User: The target is cytidylate kinase from Methanosphaerula palustris: MRITISGPPGSGTTSLSKHLAAEHNLKLISAGEVFRQLAREKGMDLAAFGELAENDPSIDLMIDARQKQIATEQDDIIVEGRLSGRMVEQADLRIWLNAPLTCRVGRIAFRDSVTCEEEAMTLTREREASEAKRYMMYYQIDISDLSSYHLVLNTERWSVGQLGLIVNCAIAAVRD

The starting nanobody, numbered sequentially like the target, is: EVQLVESGGGVVQPGGSLRLSCAASGFTISLAIMYWYRQAAGIERELIASINPLGFTKYVDSVKGRFTISRDNSENTMYLQMNSLRAEDTGLYYCTANQVIVINREHIALDYWGQGTLVTVSS

The predicted pose of the binder on its target:
Amino acid sequence: MRITISGPPGSGTTSLSKHLAAEHNLKLISAGEVFRQLAREKGMDLAAFGELAENDPSIDLMIDARQKQIATEQDDIIVEGRLSGRMVEQADLRIWLNAPLTCRVGRIAFRDSVTCEEEAMTLTREREASEAKRYMMYYQIDISDLSSYHLVLNTERWSVGQLGLIVNCAIAAVRD
Amino acid sequence: EVQLVESGGGVVQPGGSLRLSCAASGFTISLAIMYWYRQAAGIERELIASINPLGFTKYVDSVKGRFTISRDNSENTMYLQMNSLRAEDTGLYYCTANQVIVINREHIALDYWGQGTLVTVSS
């Protein structure tokens, strides 16, 4: 069973991914884990590696390539990441999590202890625009094209537990 | 210095096969979008195949099922396997690359072009 979980920042992808991985005994493959793995392989602390990554597109490309390699070689996995629904062509279930921008900004601001909502909104819009531009430049992939996803779920409306129930129904349908 | 050097062009009979090579230096091909273009006499250059850093390929309809783009990262070389060649495949074949770099915290796409290799399909 191969599942991908993608979405914009603050959409709840990490929470749902961890919930489903625990419930179904699946291995979670995240971009963050791959980032840390690459930092360790290069003998760098995370701050130094992060600074390197900001100035070298090859780091982003290596993270994506490593994540795709792991997803191709393994079964019984969840691949979490913005691009995971595009990189795992043989996924059994491709899920996109969405939420209104204001909802996502509120989650990001709370998590990052940002006190100004207008500043958090601006930073989030800039981050998302920068990421969309990079995906188009690196791969010619329009991240806003959701046509390849099997489920698009609104995480403002549904709790993590409720999303789990919905996805479990889809998993049962794929298996049968 | 970035260089793209095509080779493998030549004269072949209809129905025959050729394998074009594009040897790259000065950048890593697996970190770029790589393309094959072709140009027949008196016609604008046509994009015929591409491969992105994730290995996804695209083809123009006229070559689907006959041409295969691939790369060998250890040799930093891209290939175009051309099978079932037709007279309309005659032309100058270019290897191109689109590389992303960062300058002053901005992502910039740079385009590189080879000189081309001639393919002639004639009876």
């Amino acid at each position: 069973m191969r599942i991908t979980i993608s979405g914009p920042p603050g959409s709840g992808t990490t929470s749902l991914s961890k919930h489903l991985a625990a419930e179904h005994n699946l291995k979670l493959i995240s971009a963050g884990e791959v980032f840390r793995q690459l930092a360790r392989e290069k003998g760098m602390d995370l701050a130094a590696f992060g600074e390197l990554a900001e100035n070298d597109p090859s780091i982003d490309l290596m993270i994506d390539a490593r994540q795709k390699q792991i997803a191709t070689e393994q079964d019984d996995i969840i691949v979490e990441g913005r691009l995971s629904g595009r990189m795992v062509e043989q996924a059994d279930l491709r899920i996109w999590l969405n939420a209104p921008l204001t909802c996502r900004v509120g989650r990001i601001a709370f998590r990052d202890s940002v006190t100004c909502e207008e500043e958090a909104m601006t930073l989030t819009r800039e981050r998302e625009a920068s990421e969309a531009k990079r995906y188009m430049m690196y791969y010619q992939i329009d991240i806003s094209d959701l046509s390849s996803y099997h489920l698009v779920l609104n995480t403002e409306r549904w709790s993590v537990g409720q999303l789990g129930l919905i996805v479990n129904c889809a998993i049962a349908a794929v298996r049968d | 210095e970035v260089q793209l050097v095509e080779s493998g062009g030549g004269v072949v009979q209809p129905g025959g096969s050729l394998r074009l090579s594009c040897a790259a230096s000065g950048f890593t091909i697996s970190l770029a979008i790589m393309y094959w273009y072709r140009q027949a006499a008196g016609i604008e250059r046509e994009l015929i195949a591409s491969i992105n850093p994730l290995g996804f390929t695209k083809y123009v309809d006229s070559v689907k099922g006959r041409f295969t783009i691939s790369r060998d990262n250890s040799e930093n070389t891209m290939y175009l396997q051309m099978n079932s060649l037709r007279a309309e495949d005659t032309g100058l074949y270019y290897c191109t690359a689109n590389q992303v770099i960062v300058i002053n915290r901005e992502h910039i796409a740079l385009d590189y072009w080879g000189q081309g290799t001639l393919v002639t399909v004639s009876s």

Reply: All structures and binding effects here are model predictions, and experiments might show otherwise.

User: Is the design with proline 53 to leucine and valine 100 to asparagine the better binder?

Reply: No, it is predicted far worse. In the starting binder, Pro53 in CDR2 rests against target Leu61 and Tyr139, and Val100 in CDR3 against target Pro57, Met137 and Tyr138. The mutant has no reliable placement. Polar asparagine may suit that greasy patch poorly, but neither mutation is tested alone.

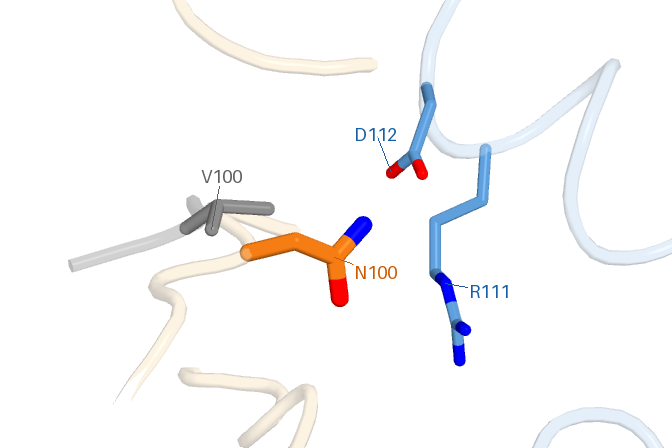
Valine 100 to asparagine, with the old binder overlaid on the new pose: old side chain gray, new orange, and target Arg111 and Asp112 blue. These views use one predicted model apiece and draw its polar contacts as dashes; some don't hold up in repeat predictions, and the text doesn't count them.

User: Does the binder attach better after isoleucine 108 to tryptophan and alanine 109 to leucine?

Reply: No, it is predicted to attach about as before. Both CDR3 positions only graze target Met137, even when enlarged. Binder Val100 loses contact with target Pro57, and binder His107 loses its hydrogen bond to target Tyr138.

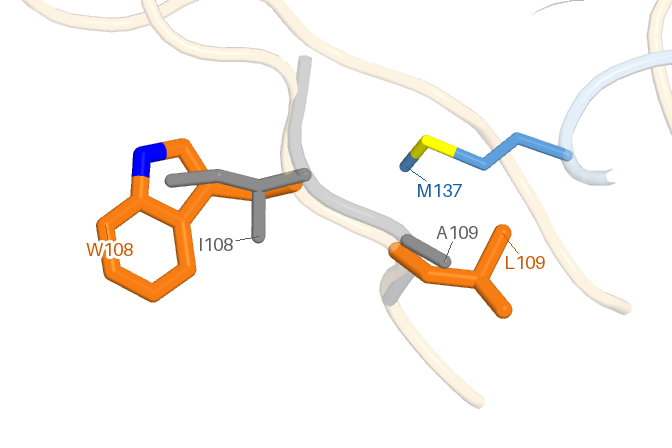
Isoleucine 108 to tryptophan and alanine 109 to leucine, with target Met137.

User: Is serine 30 to valine with glycine 55 to aspartate an upgrade over the incumbent?

Reply: No, it is a predicted sideways move. Neither original residue has a steady contact, and Val30 and Asp55 merely brush target Leu61 and Lys68, respectively. Gains and losses elsewhere may cancel out.

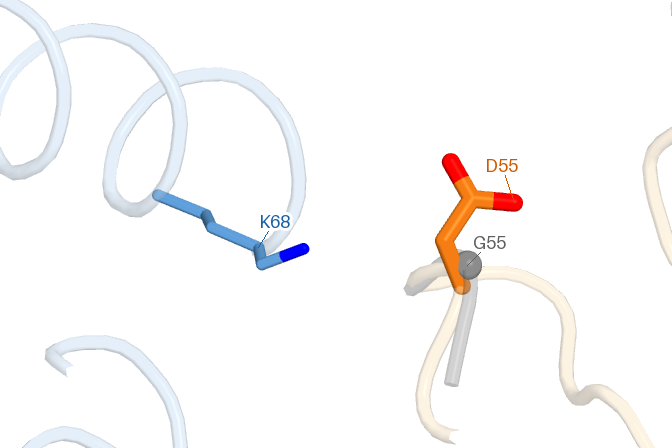
Glycine 55 to aspartate, with target Lys68.

User: Do phenylalanine 56 to glycine, lysine 58 to serine and alanine 109 to isoleucine make a better binder?

Reply: No, the prediction is far worse, with no dependable pose. In the incumbent, Phe56 lies against target Arg86 and Glu89, while the other two positions hardly reach the target. Losing the aromatic ring is a plausible cause.

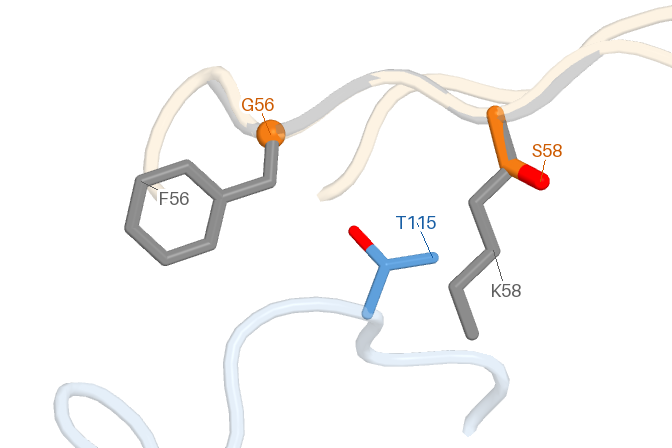
Phenylalanine 56 to glycine and lysine 58 to serine, overlaid on the new pose, with target Thr115.

User: Does attachment improve after phenylalanine 56 to arginine, valine 100 to tyrosine and isoleucine 101 to phenylalanine?

Reply: No, predicted attachment is much poorer, and the placement is uncertain. Arginine replaces a packed ring with a flexible charge, and tyrosine may be too large for Val100's site on the target. Binder Ile101 only skims target Pro57 beforehand.

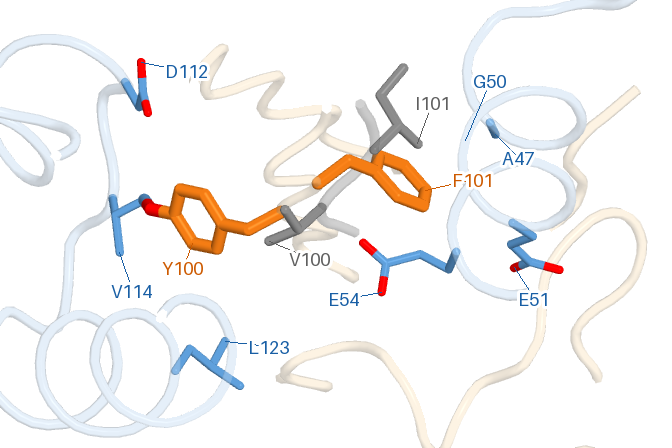
Valine 100 to tyrosine and isoleucine 101 to phenylalanine, overlaid on the new pose, with target residues including Glu51, Glu54 and Val114.

User: Are isoleucine 29 to histidine, serine 30 to valine and histidine 107 to arginine an upgrade?

Reply: Yes, a predicted upgrade, and this design becomes the incumbent. Binder His107 lies against target Arg134, Met137 and Tyr138, hydrogen bonding to the tyrosine. Arg107 keeps that bond and adds a salt bridge to target Asp60 and hydrogen bonds to the target backbone at Ala53 and Glu54. Its reach and positive charge seem to suit this site, despite target Arg134 nearby.

In CDR1, two previously idle positions now engage: His29 meets target Pro57, and Val30 meets target Pro57, Ser58 and Leu61. The credit may be shared, although Val30 brings no gain in its earlier pairing.

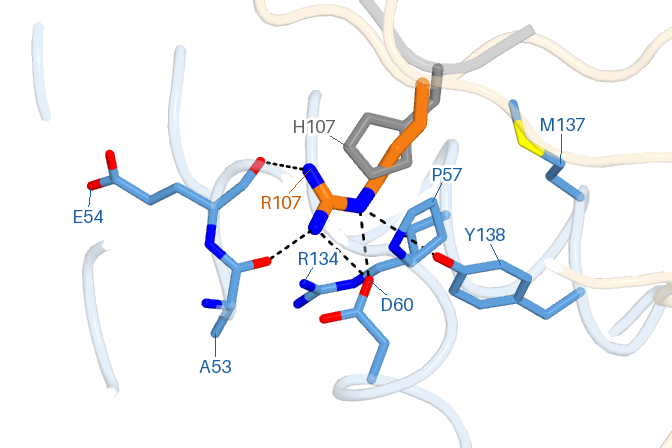
Histidine 107 to arginine, with target residues including Ala53, Glu54, Asp60, Arg134 and Tyr138.

User: Is the design with valine 30, valine 100 and arginine 107 all changed to tryptophan the better binder?

Reply: No, it is predicted far worse and finds no convincing pose. Both valines sit against target Pro57 in the incumbent, where large rings may not fit. Tryptophan also cannot reproduce arginine's salt bridge to target Asp60.

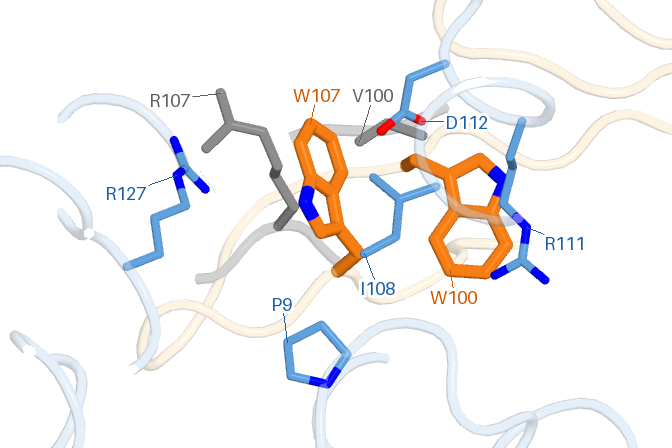
Arginine 107 and valine 100 to tryptophan, overlaid on the new pose, with target residues including Ile108, Arg111 and Arg127.

User: Does it attach better after asparagine 52 to tryptophan, phenylalanine 56 to alanine and arginine 107 to lysine?

Reply: No, it is expected to attach far less well, with no trustworthy placement. The mutations remove the binder amide that bonds to target Tyr139's backbone and the ring lying against target Lys68, Met87 and Glu89. Lysine keeps arginine's charge but offers fewer hydrogen bonds. Any of these could matter.

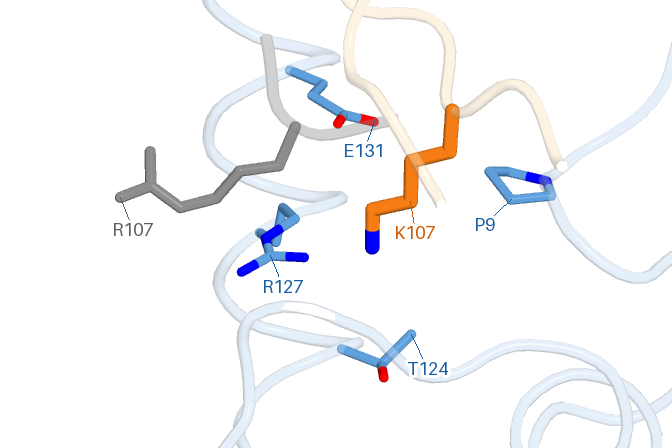
Arginine 107 to lysine, overlaid on the new pose, with target Pro9, Thr124, Arg127 and Glu131.

User: Are histidine 29 to isoleucine, asparagine 98 to lysine and glutamine 99 to arginine an upgrade?

Reply: No, a large predicted downgrade. Binder position 29 lets go of target Pro57, and neighboring Val30 loses its packing too. The added charges find little to do: Lys98 grazes target Met137, as asparagine does, plus Gln140, while position 99 still has no steady partner. A new salt bridge from binder Arg105 to target Glu54 does not rescue the design.

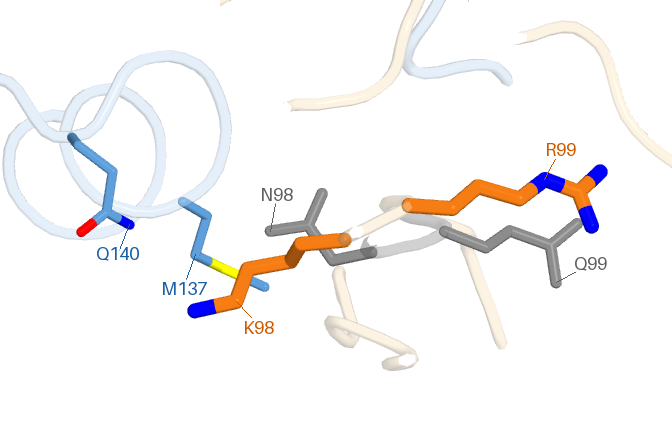
Asparagine 98 to lysine and glutamine 99 to arginine, with target Met137 and Gln140.

User: Do leucine 54 to glutamine, isoleucine 101 to phenylalanine and alanine 109 to isoleucine give a better binder?

Reply: No, it is predicted far worse, without a reliable pose. The incumbent's Leu54 nestles among target Asp64, Ala65, Lys68 and Tyr139, and polar glutamine may fill that space poorly. Added bulk beside target Pro57 and Met137 could also contribute.

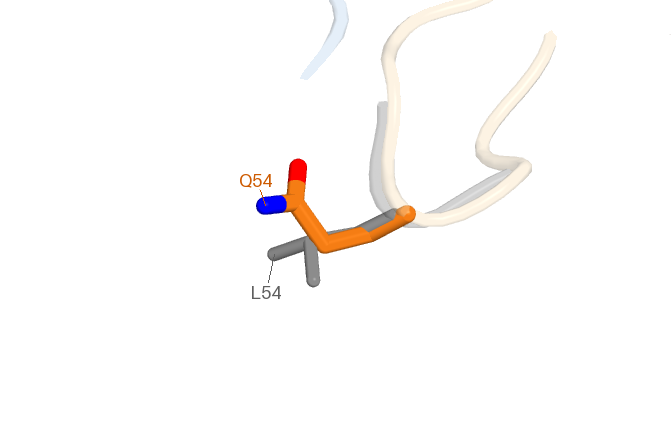
Leucine 54 to glutamine, with the old binder overlaid on the new pose.

User: Is attachment better after valine 100 to proline and arginine 107 to histidine?

Reply: No, modelled attachment is far weaker and the pose is doubtful. Histidine gives up the side chain that pairs with target Asp60. Since the starting binder docks with His107, proline probably adds harm, perhaps by distorting CDR3 where valine meets target Met137 and Tyr138.

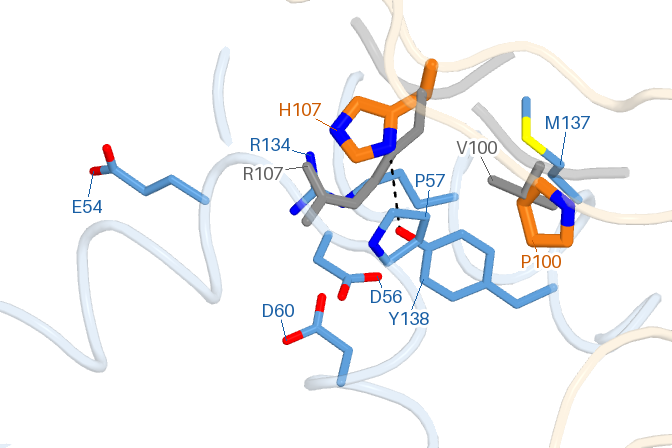
Arginine 107 to histidine and valine 100 to proline, with target residues including Pro57, Asp60, Met137 and Tyr138.

User: Are alanine 32 to proline, glycine 55 to aspartate and isoleucine 101 to threonine an upgrade?

Reply: Yes, a predicted upgrade, and all three carry forward. The contacts do not explain it well. Pro32 loses alanine's contact with target Tyr138, Asp55 just reaches target Lys68, and Thr101 skims target Pro57 as isoleucine does. Binder His29 gains target Met62, but other CDR1 packing is lost. Proline might help by stiffening the loop.

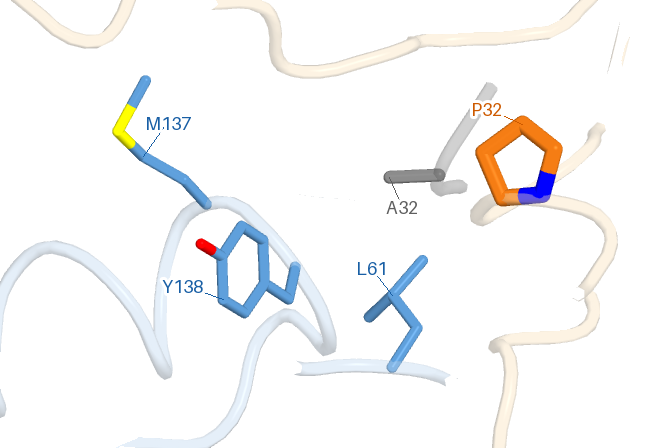
Alanine 32 to proline, with target Leu61, Met137 and Tyr138.

User: Is the design with tyrosine 35 to asparagine, asparagine 52 to aspartate and valine 102 to tryptophan the better binder?

Reply: No, it is predicted far worse, and it docks differently. Binder position 52 trades its hydrogen bond to target Tyr139's backbone for a salt bridge with target Arg111. Position 102 leaves target Asn55 and Pro57 for target Thr102 and Met121, and position 35 loses its faint contact with target Gln140. Aspartate's charge or tryptophan's bulk may disfavor the original site.

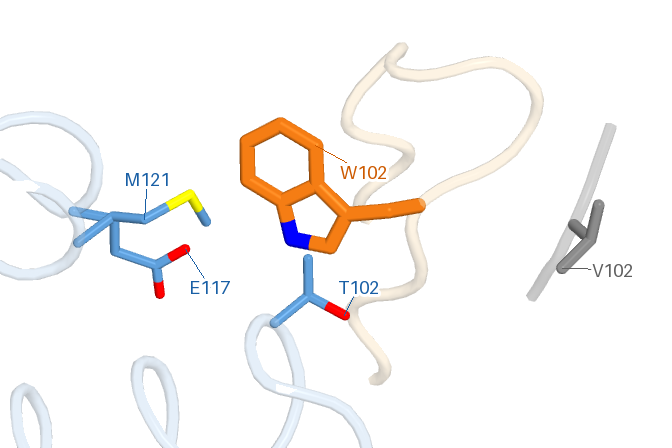
Valine 102 to tryptophan, overlaid on the new pose, with target Thr102, Glu117 and Met121.

User: Does it attach better after isoleucine 33 to threonine, proline 53 to tryptophan and valine 102 to asparagine?

Reply: No, it is predicted to attach much less well, and no clear pose emerges. Nonpolar side chains resting on target Gln140, Asn55 and Pro57 turn polar, while tryptophan may crowd target Leu61 and Tyr139.

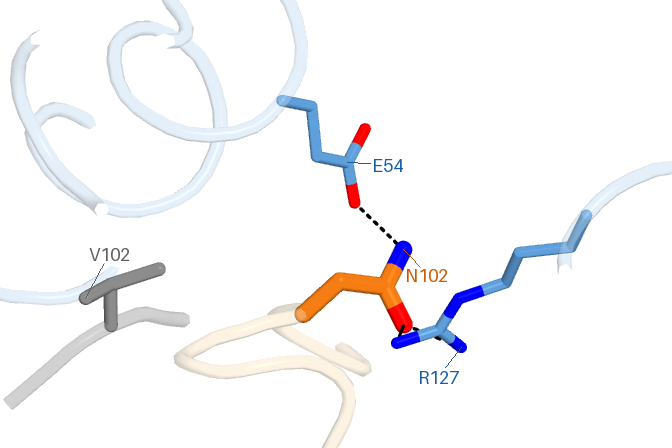
Valine 102 to asparagine, overlaid on the new pose, with target Glu54 and Arg127.

User: Is threonine 28 to serine with aspartate 111 to serine an upgrade?

Reply: Yes, a slight predicted upgrade, making this the incumbent. Binder position 28 brushes target Ser58 either way, and position 111 has no steady contact before or after. Binder Arg107 regains a hydrogen bond to target Ala53's backbone, so the benefit may be indirect.

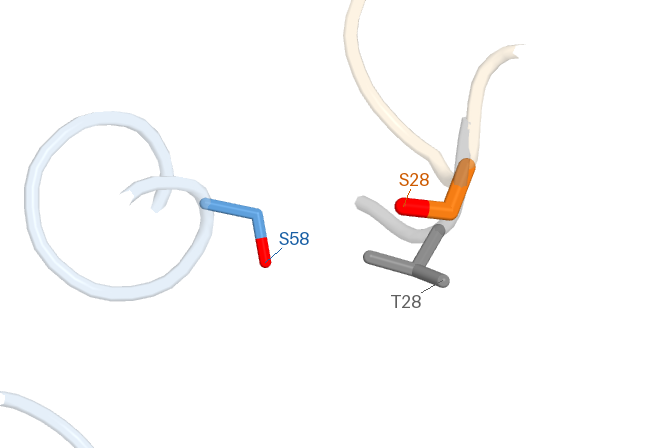
Threonine 28 to serine, with target Ser58.

User: Do proline 53 to tryptophan, phenylalanine 56 to methionine and threonine 101 to tyrosine make a better binder?

Reply: No, the prediction is far worse. Trp53 keeps target Leu61 but loses Tyr139, Met56 keeps target Arg86 but swaps Ile141 for Met87, and Tyr101 has no steady partner. Binder Asn52 also loses its bond to target Tyr139, and binder Leu54 its packing against target Lys68, suggesting that tryptophan unseats CDR2.

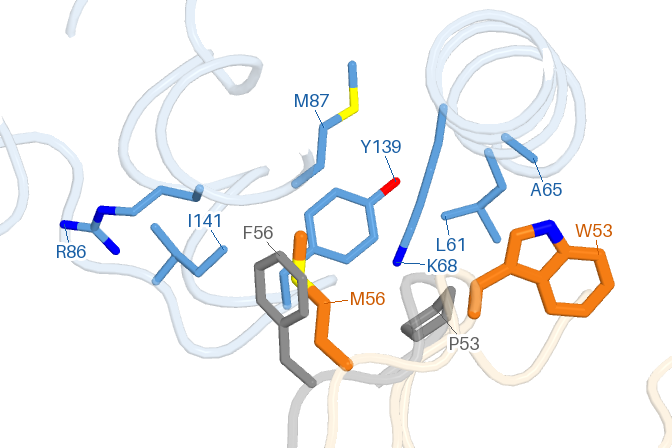
Phenylalanine 56 to methionine and proline 53 to tryptophan, with target residues including Leu61, Arg86, Met87 and Tyr139.

User: Does attachment improve after serine 28 to histidine and isoleucine 108 to methionine?

Reply: No, predicted attachment is about the same, so the incumbent stays. These positions still only graze target Ser58 and Met137, respectively. Binder Glu106 gains a salt bridge to target Lys133, while binder Lys58 loses its hydrogen bond to target Gln140's backbone.

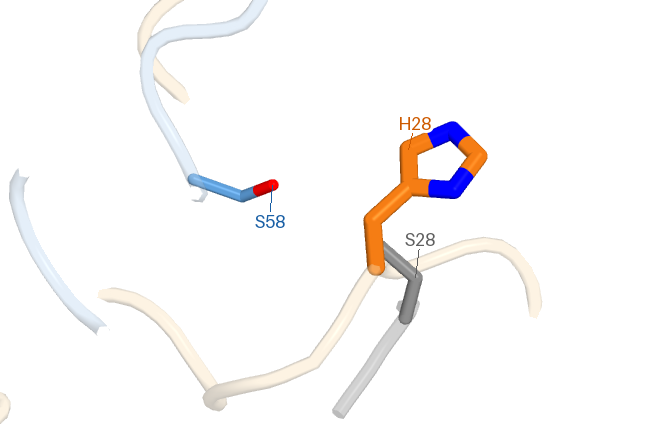
Serine 28 to histidine, with target Ser58.

User: Which design is best overall?

Reply: The incumbent, carrying Ser28, His29, Val30, Pro32, Asp55, Thr101, Arg107 and Ser111, has a confidently modelled interface and is predicted to bind far better than the start.

Its sequence is: EVQLVESGGGVVQPGGSLRLSCAASGFSHVLPIMYWYRQAAGIERELIASINPLDFTKYVDSVKGRFTISRDNSENTMYLQMNSLRAEDTGLYYCTANQVTVINRERIALSYWGQGTLVTVSS

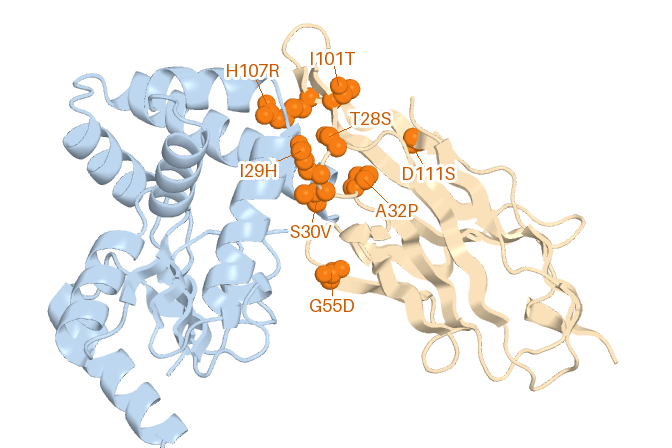
The final complex, with the target pale blue, the binder pale orange and side chains that differ from the start as orange spheres.

User: What does this target want from a binder?

Reply: In CDR3, the predictions favor arginine at 107, reaching target Asp60, Tyr138 and the Ala53 backbone. They also favor compact nonpolar side chains at 100 and 102, around target Pro57.

In CDR2, they favor Asn52 bonding to target Tyr139's backbone, compact Pro53 and nonpolar Leu54 against that tyrosine, and aromatic Phe56 beside target Arg86. Binder Lys58 adds a hydrogen bond to target Gln140's backbone. In CDR1, Val30 and Ile33 supply nonpolar packing, the first on target Leu61 and the second on target Tyr139 and Gln140.

The predictions discourage large rings or polar amides at binder positions 100 and 102, extra bulk at 53, and removing the ring at 56. Enlarging fringe positions such as 28 and 108 brings no evident gain. Because the mutations come in groups, each single-position preference remains an inference.